Biochemist: This site on a flagellar hook associated protein sets aromatic and aliphatic side chains among charged ones. How does a binder cover the greasy surface while accommodating the charges?

The target is: MDLRIGPTSGANQVNNLSKAPAKSSVDFAEALLSGYGIKLSGHASSRLVSREVFLDEERIQKIAQGIEELSKKGIREGVIILKDLAVVVGVPSRTIVTFKTPPFAKGGVFSQIDGAVILE

The starting minibinder is: MRRAVRILIAIVRPIGRRFRRLMRREYRRVRDRRQRRRDARMIDAFIRAERALVRILRESARRGGRLSLEELIQLVEEFARFGRRLLRRLRQ

Computed backbone of the complex, before any changes:
Amino acid sequence: MDLRIGPTSGANQVNNLSKAPAKSSVDFAEALLSGYGIKLSGHASSRLVSREVFLDEERIQKIAQGIEELSKKGIREGVIILKDLAVVVGVPSRTIVTFKTPPFAKGGVFSQIDGAVILE
Amino acid sequence: MRRAVRILIAIVRPIGRRFRRLMRREYRRVRDRRQRRRDARMIDAFIRAERALVRILRESARRGGRLSLEELIQLVEEFARFGRRLLRRLRQ
Repeated sequence: MDLRIGPTSGANQVNNLSKAPAKSSVDFAEALLSGYGIKLSGHASSRLVSREVFLDEERIQKIAQGIEELSKKGIREGVIILKDLAVVVGVPSRTIVTFKTPPFAKGGVFSQIDGAVILE
Repeated sequence: MRRAVRILIAIVRPIGRRFRRLMRREYRRVRDRRQRRRDARMIDAFIRAERALVRILRESARRGGRLSLEELIQLVEEFARFGRRLLRRLRQ
């Protein structure tokens, strides 16, 4: 609900005011990603807003590294495997499509993925 | 918390100014249009990162912030690391 911070502080119940810092944190992560030319889909962005996923500068740099490696192999839709995070990316568009977090669900399927790289 | 955050902002601003100055110096030396556009995007990203970080710090000082002081310090460290990485890329 509230990706904005400011004058709406004070209302307690209906707003997810506790999510206001999440908006600023997402802005920070997006700025870092954009430094490497990486974009977030709306799906991926919502996962960061909800704090289902956390990206620090190290993870972001590794995602950038993974996209480069996948691109060298001509992969168009790929997965970058980090320690506790799988990142689904569109390689030519340099876009994070979504994340998968542990437990990696049994029966989970990465459809239309033509390659993966492990960078734990 | 208010005093600690004030100190962190006082640290972030000079770091940001120094990196922006260095990045712009490198940018002025580039003539290729494609590389200039890429480099401009990197500098813009750094500016946005600083702006977002200061916002996070201010929110934490006001009240209701969800980040601990240690987490705020880690963000400042990440910001500095980001600056160093981008500057390295501009120099290549």

Structural biologist: Every structure and every effect on binding here is a computed prediction, not a measurement.

Biochemist: Binder A52, in helix 2, rests against target D27 and F28. Is A52->D enhancing, neutral or detrimental?

Structural biologist: Detrimental, by prediction. The aspartate touches both residues, but its negative charge probably repels D27.

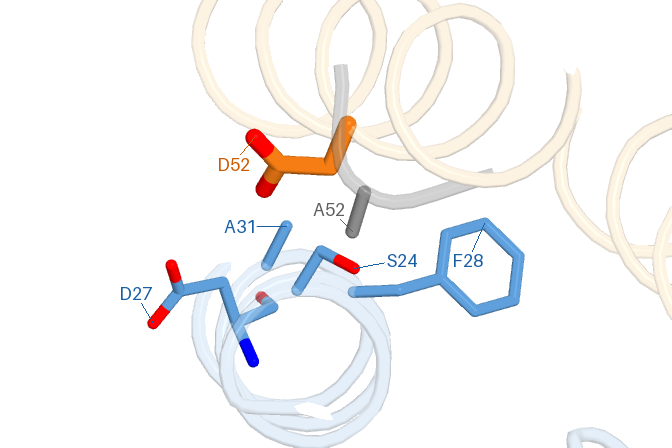
A52->D near target D27 and F28, with the old side chain gray, the new one orange and target residues blue. Only one of the repeated predictions is pictured each time, with dashes for its possible hydrogen bonds; the description keeps to bonds found in a majority of the models.

Biochemist: Binder loop residue R66 touches target P21 and the like-charged R51. Does R66->K impair binding?

Structural biologist: No, predicted binding is preserved. Lysine only grazes target N16, L17, K19 and A20, suggesting that the arginine's contacts add little. A tie leaves the baseline unchanged.

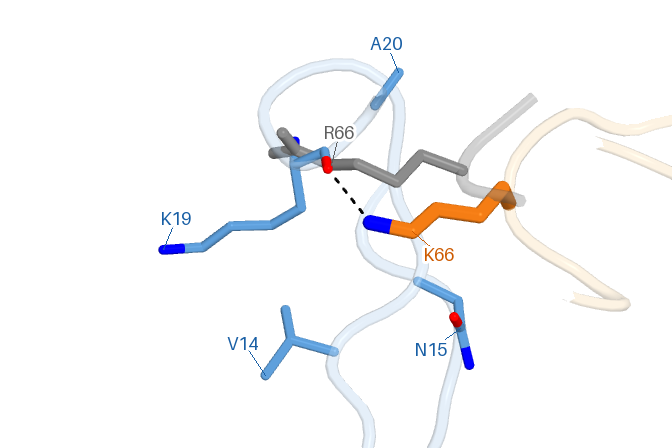
R66->K near target K19 and A20, with the old binder laid onto the new pose.

Biochemist: In helix 2, binder L53 touches target F28, and I56 touches S24, S25 and F28. Would L53->W with I56->Y hold more firmly?

Structural biologist: No, far less firmly, as modelled. No reliable pose emerges, so the new contacts are unknown. The rings may crowd F28, but neither can be blamed alone.

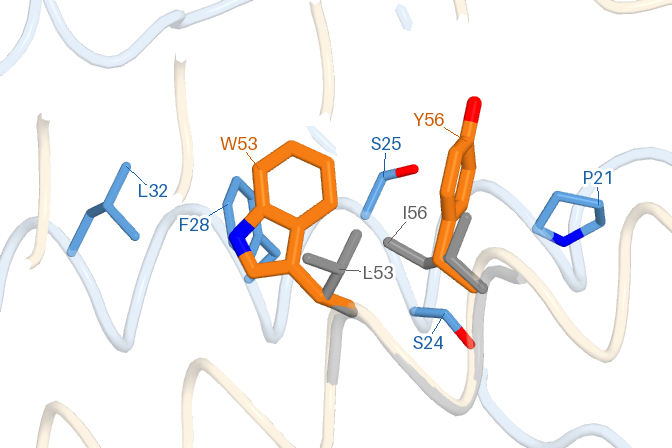
L53->W and I56->Y near target S24, S25 and F28, with the mutant laid onto the earlier pose.

Biochemist: Binder R85, in helix 3, forms a salt bridge with target E57 and touches Q61. What happens with R85->H plus R66->I, in the loop beside target P21 and R51?

Structural biologist: Predicted binding stays level. Isoleucine keeps the P21 contact, and histidine hydrogen-bonds to target Y36 and E57, perhaps offsetting the lost salt bridge.

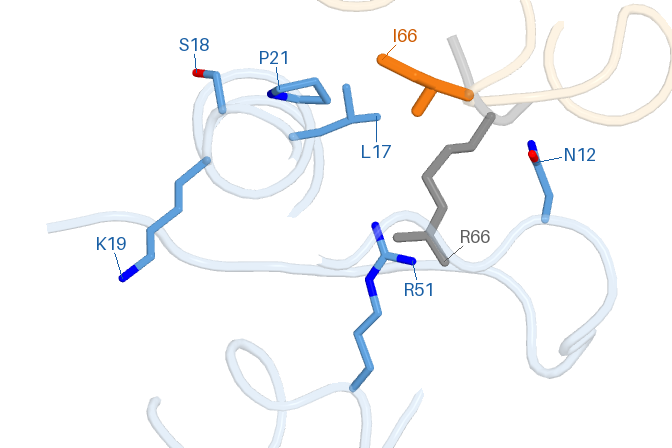
R66->I near target P21 and R51.

Biochemist: Binder E70, in helix 3, has no persistent target contact. What would you anticipate from E70->A?

Structural biologist: Essentially no change in computed binding. Alanine finds no partner either, as expected outside the interface.

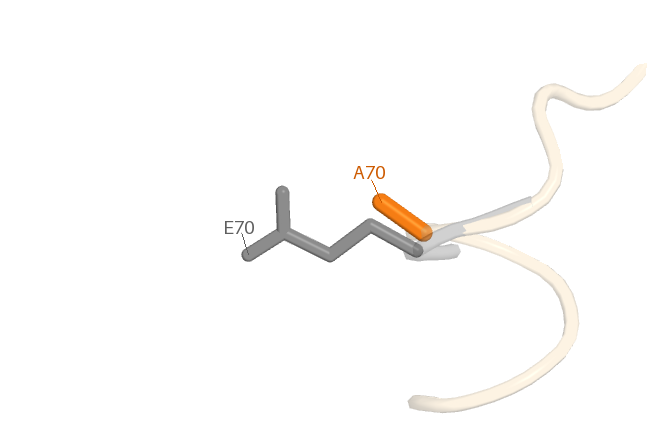
E70->A, with no target residue close enough to draw.

Biochemist: Binder R55, in helix 2, forms a salt bridge with target D27. Binder E78, in helix 3, lies against target D56 and E57, hydrogen-bonding to the latter's backbone. Does R55->A with E78->T improve on the baseline?

Structural biologist: Yes, predicted binding improves, and this mutant becomes the baseline. A55 makes no lasting contact, while T78 nestles against target F28, D56 and E57. The pose shifts, bringing binder R41 and M42 onto target G35, with R41 hydrogen-bonding to its backbone. Relieving repulsion from D56 plausibly helps, though the two substitutions aren't separated.

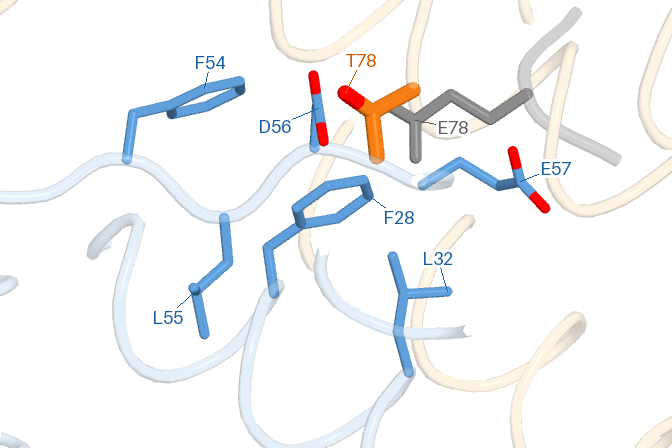
E78->T near target F28, D56 and E57.

Biochemist: In helix 2, binder A45 skims target A31, L32, S34 and G35, while A55 is free. How do you classify A45->I with A55->I?

Structural biologist: Strongly detrimental in the prediction. I45 meets target A31, S34 and G35, and I55 reaches S24, but the binder moves, and its R41 and M42 leave G35. Extra bulk may wedge the helices apart.

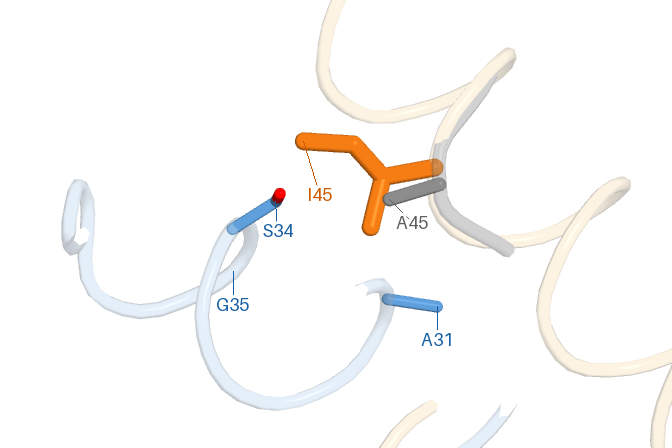
A45->I near target A31, S34 and G35, with the old binder laid onto the new pose.

Biochemist: Binder T78 touches target F28, D56 and E57. Is binding impaired by T78->N?

Structural biologist: Yes, severely, according to the model. Asparagine keeps only D56, and in the shifted pose binder R41 loses target G35. Threonine's methyl group probably suits the edge of F28 better than a polar amide does.

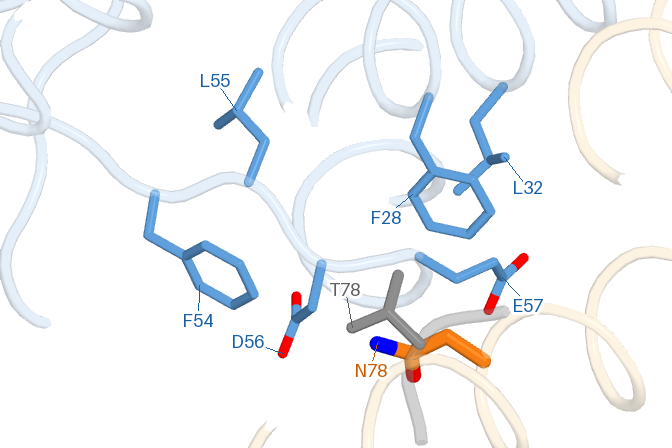
T78->N near target F28, D56 and E57.

Biochemist: Binder R41, in helix 2, hydrogen-bonds to target G35, and the backbone of binder R66 to target R51. Would R41->I with R66->H grip more firmly?

Structural biologist: No, the predicted grip is weaker. Histidine keeps the backbone bond, adds another to R51 and touches target P21. Isoleucine still meets G35, but its side chain cannot hydrogen-bond. That loss, with a shifted pose, may outweigh the loop's gains.

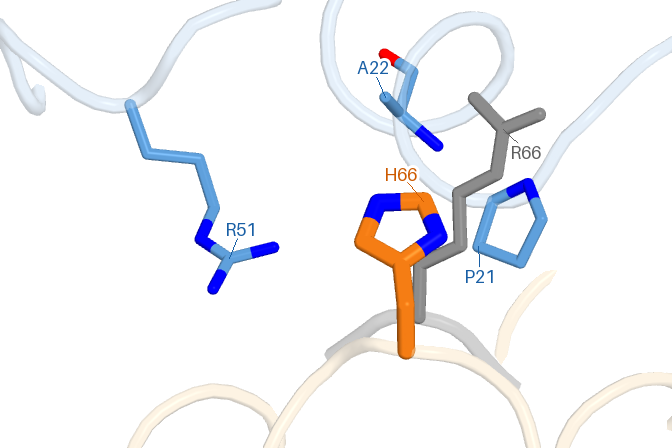
R66->H near target P21, A22 and R51.

Biochemist: Take binder A45 again, brushing the target helix, and R66, with its backbone bond to target R51. What happens with A45->L and R66->Y?

Structural biologist: Computed binding deteriorates sharply. Leucine touches target S34, and tyrosine lies against P21 and R51, but binder R41 and M42 come away from target G35. This again suggests crowding at position 45, although neither mutant isolates it.

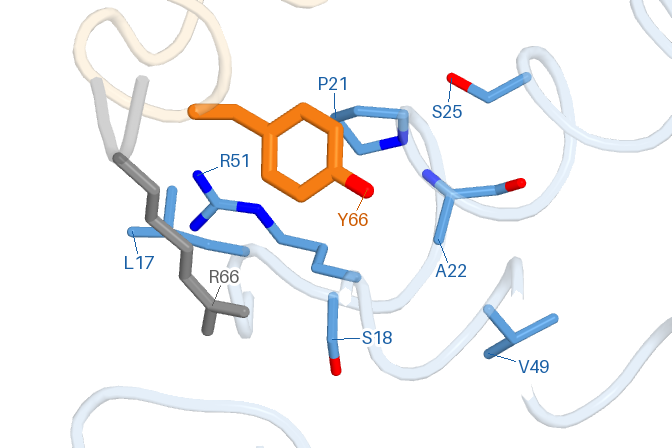
R66->Y near target P21 and R51.

Biochemist: Binder A49, in helix 2, sits against target F28 and L32. What would you expect from A49->V?

Structural biologist: A large decline in predicted binding. Valine keeps both contacts and adds target A31, yet the pose moves, costing binder R41 its hydrogen bond and M42 its hold on target G35 and Y36. There seems to be too little room for a branched side chain.

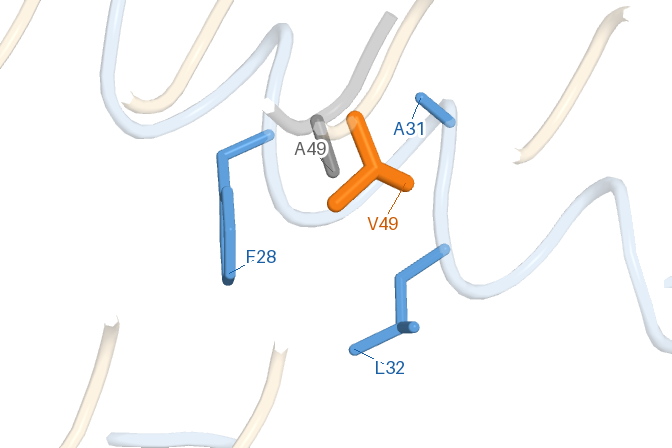
A49->V near target F28, A31 and L32.

Biochemist: Binder E59, in helix 2, now has no stable partner, while R85 engages target E57 and Q61. Does E59->D with R85->W beat the baseline?

Structural biologist: No, modelled binding declines steeply. D59 touches target P21, and tryptophan turns to Y36. Binder R81 takes over the E57 salt bridge, but the contacts of R41 and M42 with target G35 disappear. The bulky ring may displace the binder, though either substitution could contribute.

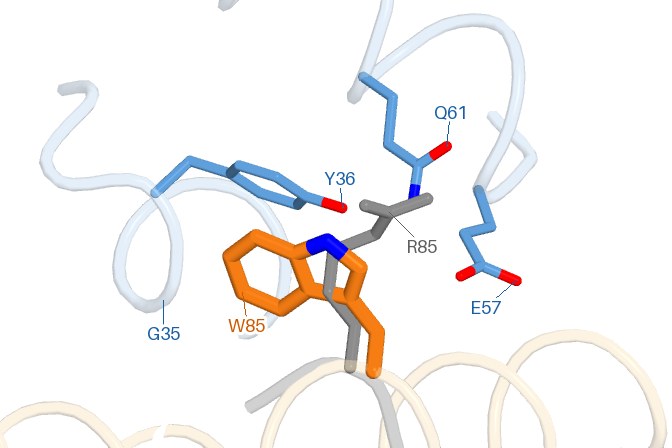
R85->W near target Y36, E57 and Q61.

Biochemist: Binder R48, in helix 2, hydrogen-bonds to target S34. Is R48->F enhancing, neutral or detrimental?

Structural biologist: Neutral, as computed, so it isn't kept. The pose shifts and phenylalanine finds target L17, perhaps trading a hydrogen bond for comparable hydrophobic contact.

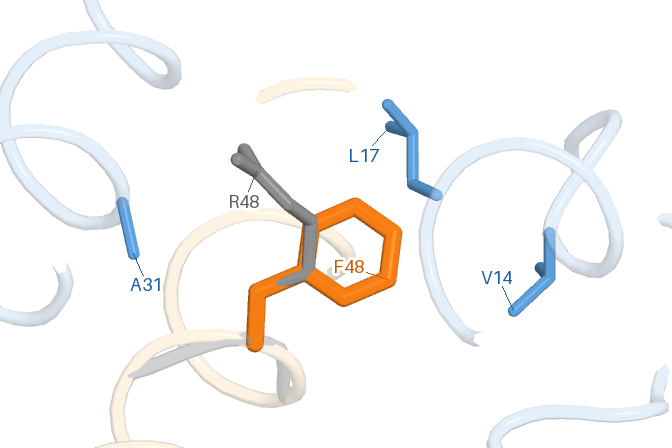
R48->F near target V14, L17 and A31, with the old binder laid onto the new pose.

Biochemist: Binder Q74, in helix 3, leans on target F54. Does Q74->R impair binding?

Structural biologist: Not at all; predicted binding is enhanced, and R74 joins the baseline. Arginine also leans on F54, so the contacts don't explain the gain. Its positive charge might favor the aromatic ring or the nearby acidic residues.

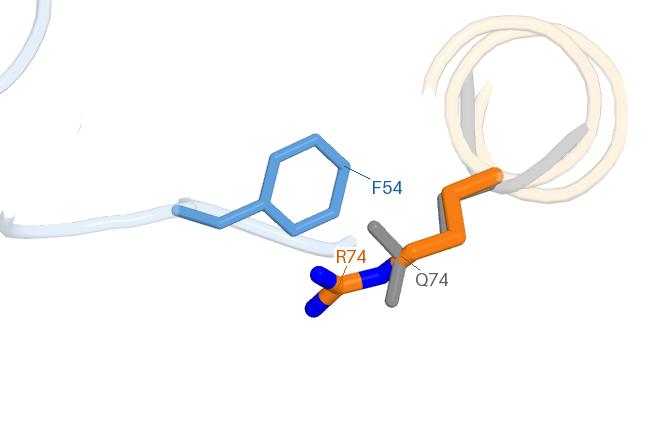
Q74->R beside target F54.

Biochemist: Binder R85 still pairs with target E57 and touches Q61. Would R85->Q hold more firmly?

Structural biologist: No, less firmly, by prediction. Glutamine hydrogen-bonds to Q61 but gives up E57. The tolerated histidine kept a bond to E57, so losing that partner may be the cost.

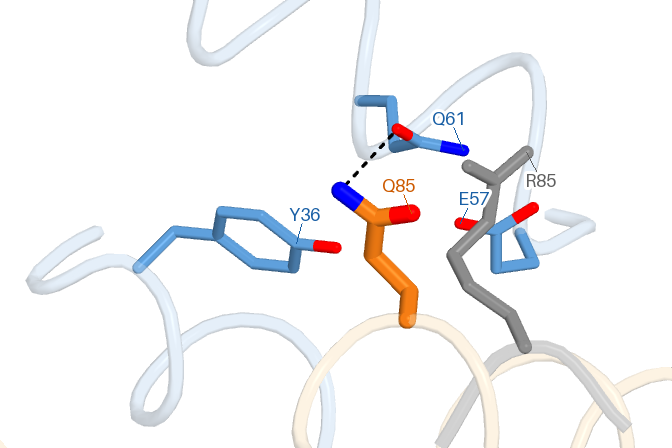
R85->Q near target Y36, E57 and Q61.

Biochemist: Binder loop residue L67 rests on target R51. What happens with L67->K?

Structural biologist: Binding is expected to deteriorate. The packing gives way to a positive charge near R51, which probably repels it.

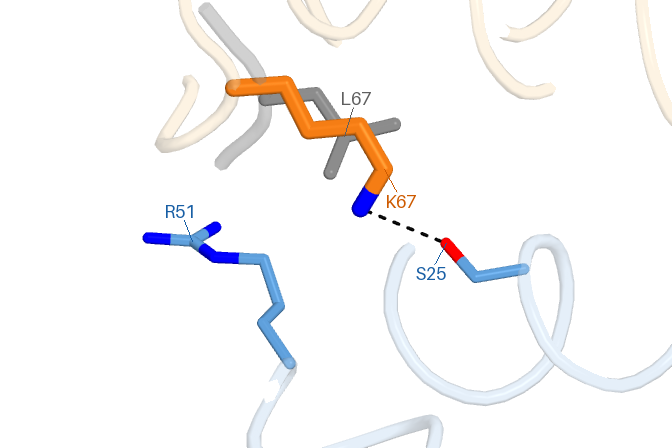
L67->K near target S25 and R51.

Biochemist: Binder A55 now touches target A22, and R85 holds E57 and Q61. What do you anticipate from A55->V with R85->N?

Structural biologist: A predicted decline. Valine meets target S24, and asparagine hydrogen-bonds to E57, while binder M42 slips off target G35 and Y36. The shorter, uncharged side chain may anchor the pose less well, but valine's share is unresolved.

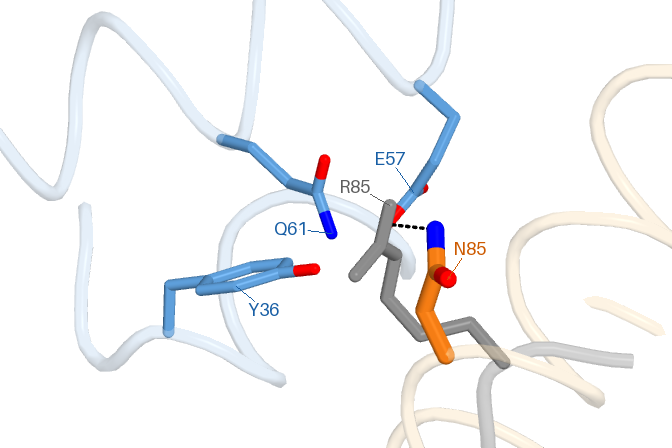
R85->N near target Y36, E57 and Q61.

Biochemist: Binder R24, in helix 1, touches target L3, while binder loop residue G65 has no regular contact. Does R24->Y with G65->S improve binding?

Structural biologist: No, computed binding falls greatly. Neither new residue settles on the target, and the binder shifts, losing packing at target G35 and Y36. Losing L3 may matter, or the loop may need glycine's flexibility.

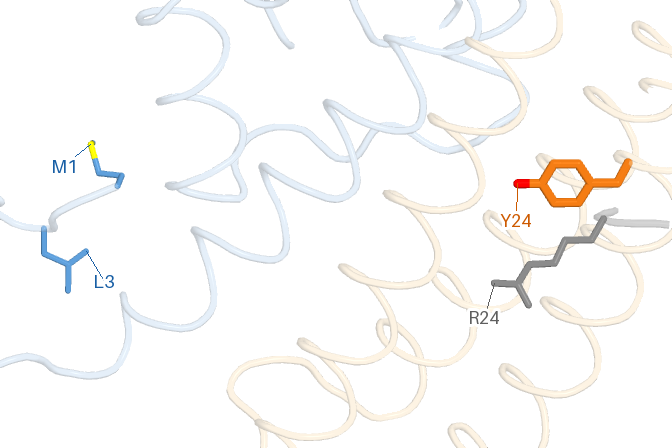
R24->Y near target M1 and L3.

Biochemist: Which design comes out best overall?

Structural biologist: The one carrying R55->A, Q74->R and E78->T. It is predicted to bind better than the start, with a confidently modelled interface.

Its sequence is: MRRAVRILIAIVRPIGRRFRRLMRREYRRVRDRRQRRRDARMIDAFIRAERALVAILRESARRGGRLSLEELIRLVETFARFGRRLLRRLRQ

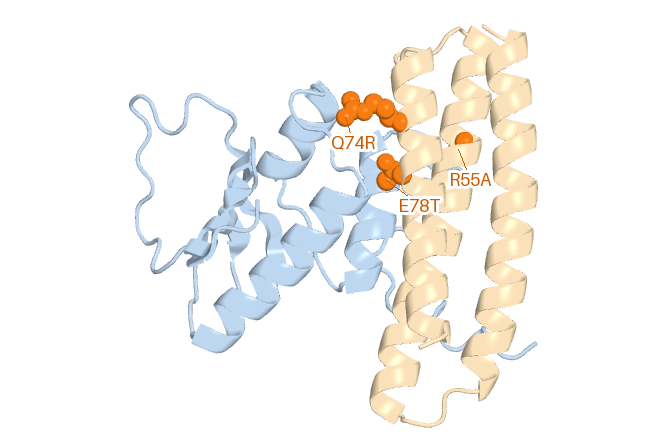
The final complex, with the target pale blue, the binder pale orange and side chains that differ from the start as orange spheres.

Biochemist: So what does this target want from a binder?

Structural biologist: The predictions favor a close hydrophobic fit around target F28 and L32, supplied by binder A49, A52, L53, L75, F79 and F82. Around that core, they favor threonine at 78 beside target F28, arginine at 74 against F54, leucine at 67 against R51, and a side chain at 85 that comfortably reaches E57, such as arginine. Binder R41 and M42 hold the target helix's end at G35 and Y36, contacts that many poorer mutants disturb. Binder positions 48, 66 and 70 tolerate some change.

The predictions argue against like charges beside target D27 or R51, branching at binder position 49, and probably bulk at 45 or large rings at 53 and 56 together. A new local contact seldom appears to pay if it dislodges the rest of the interface.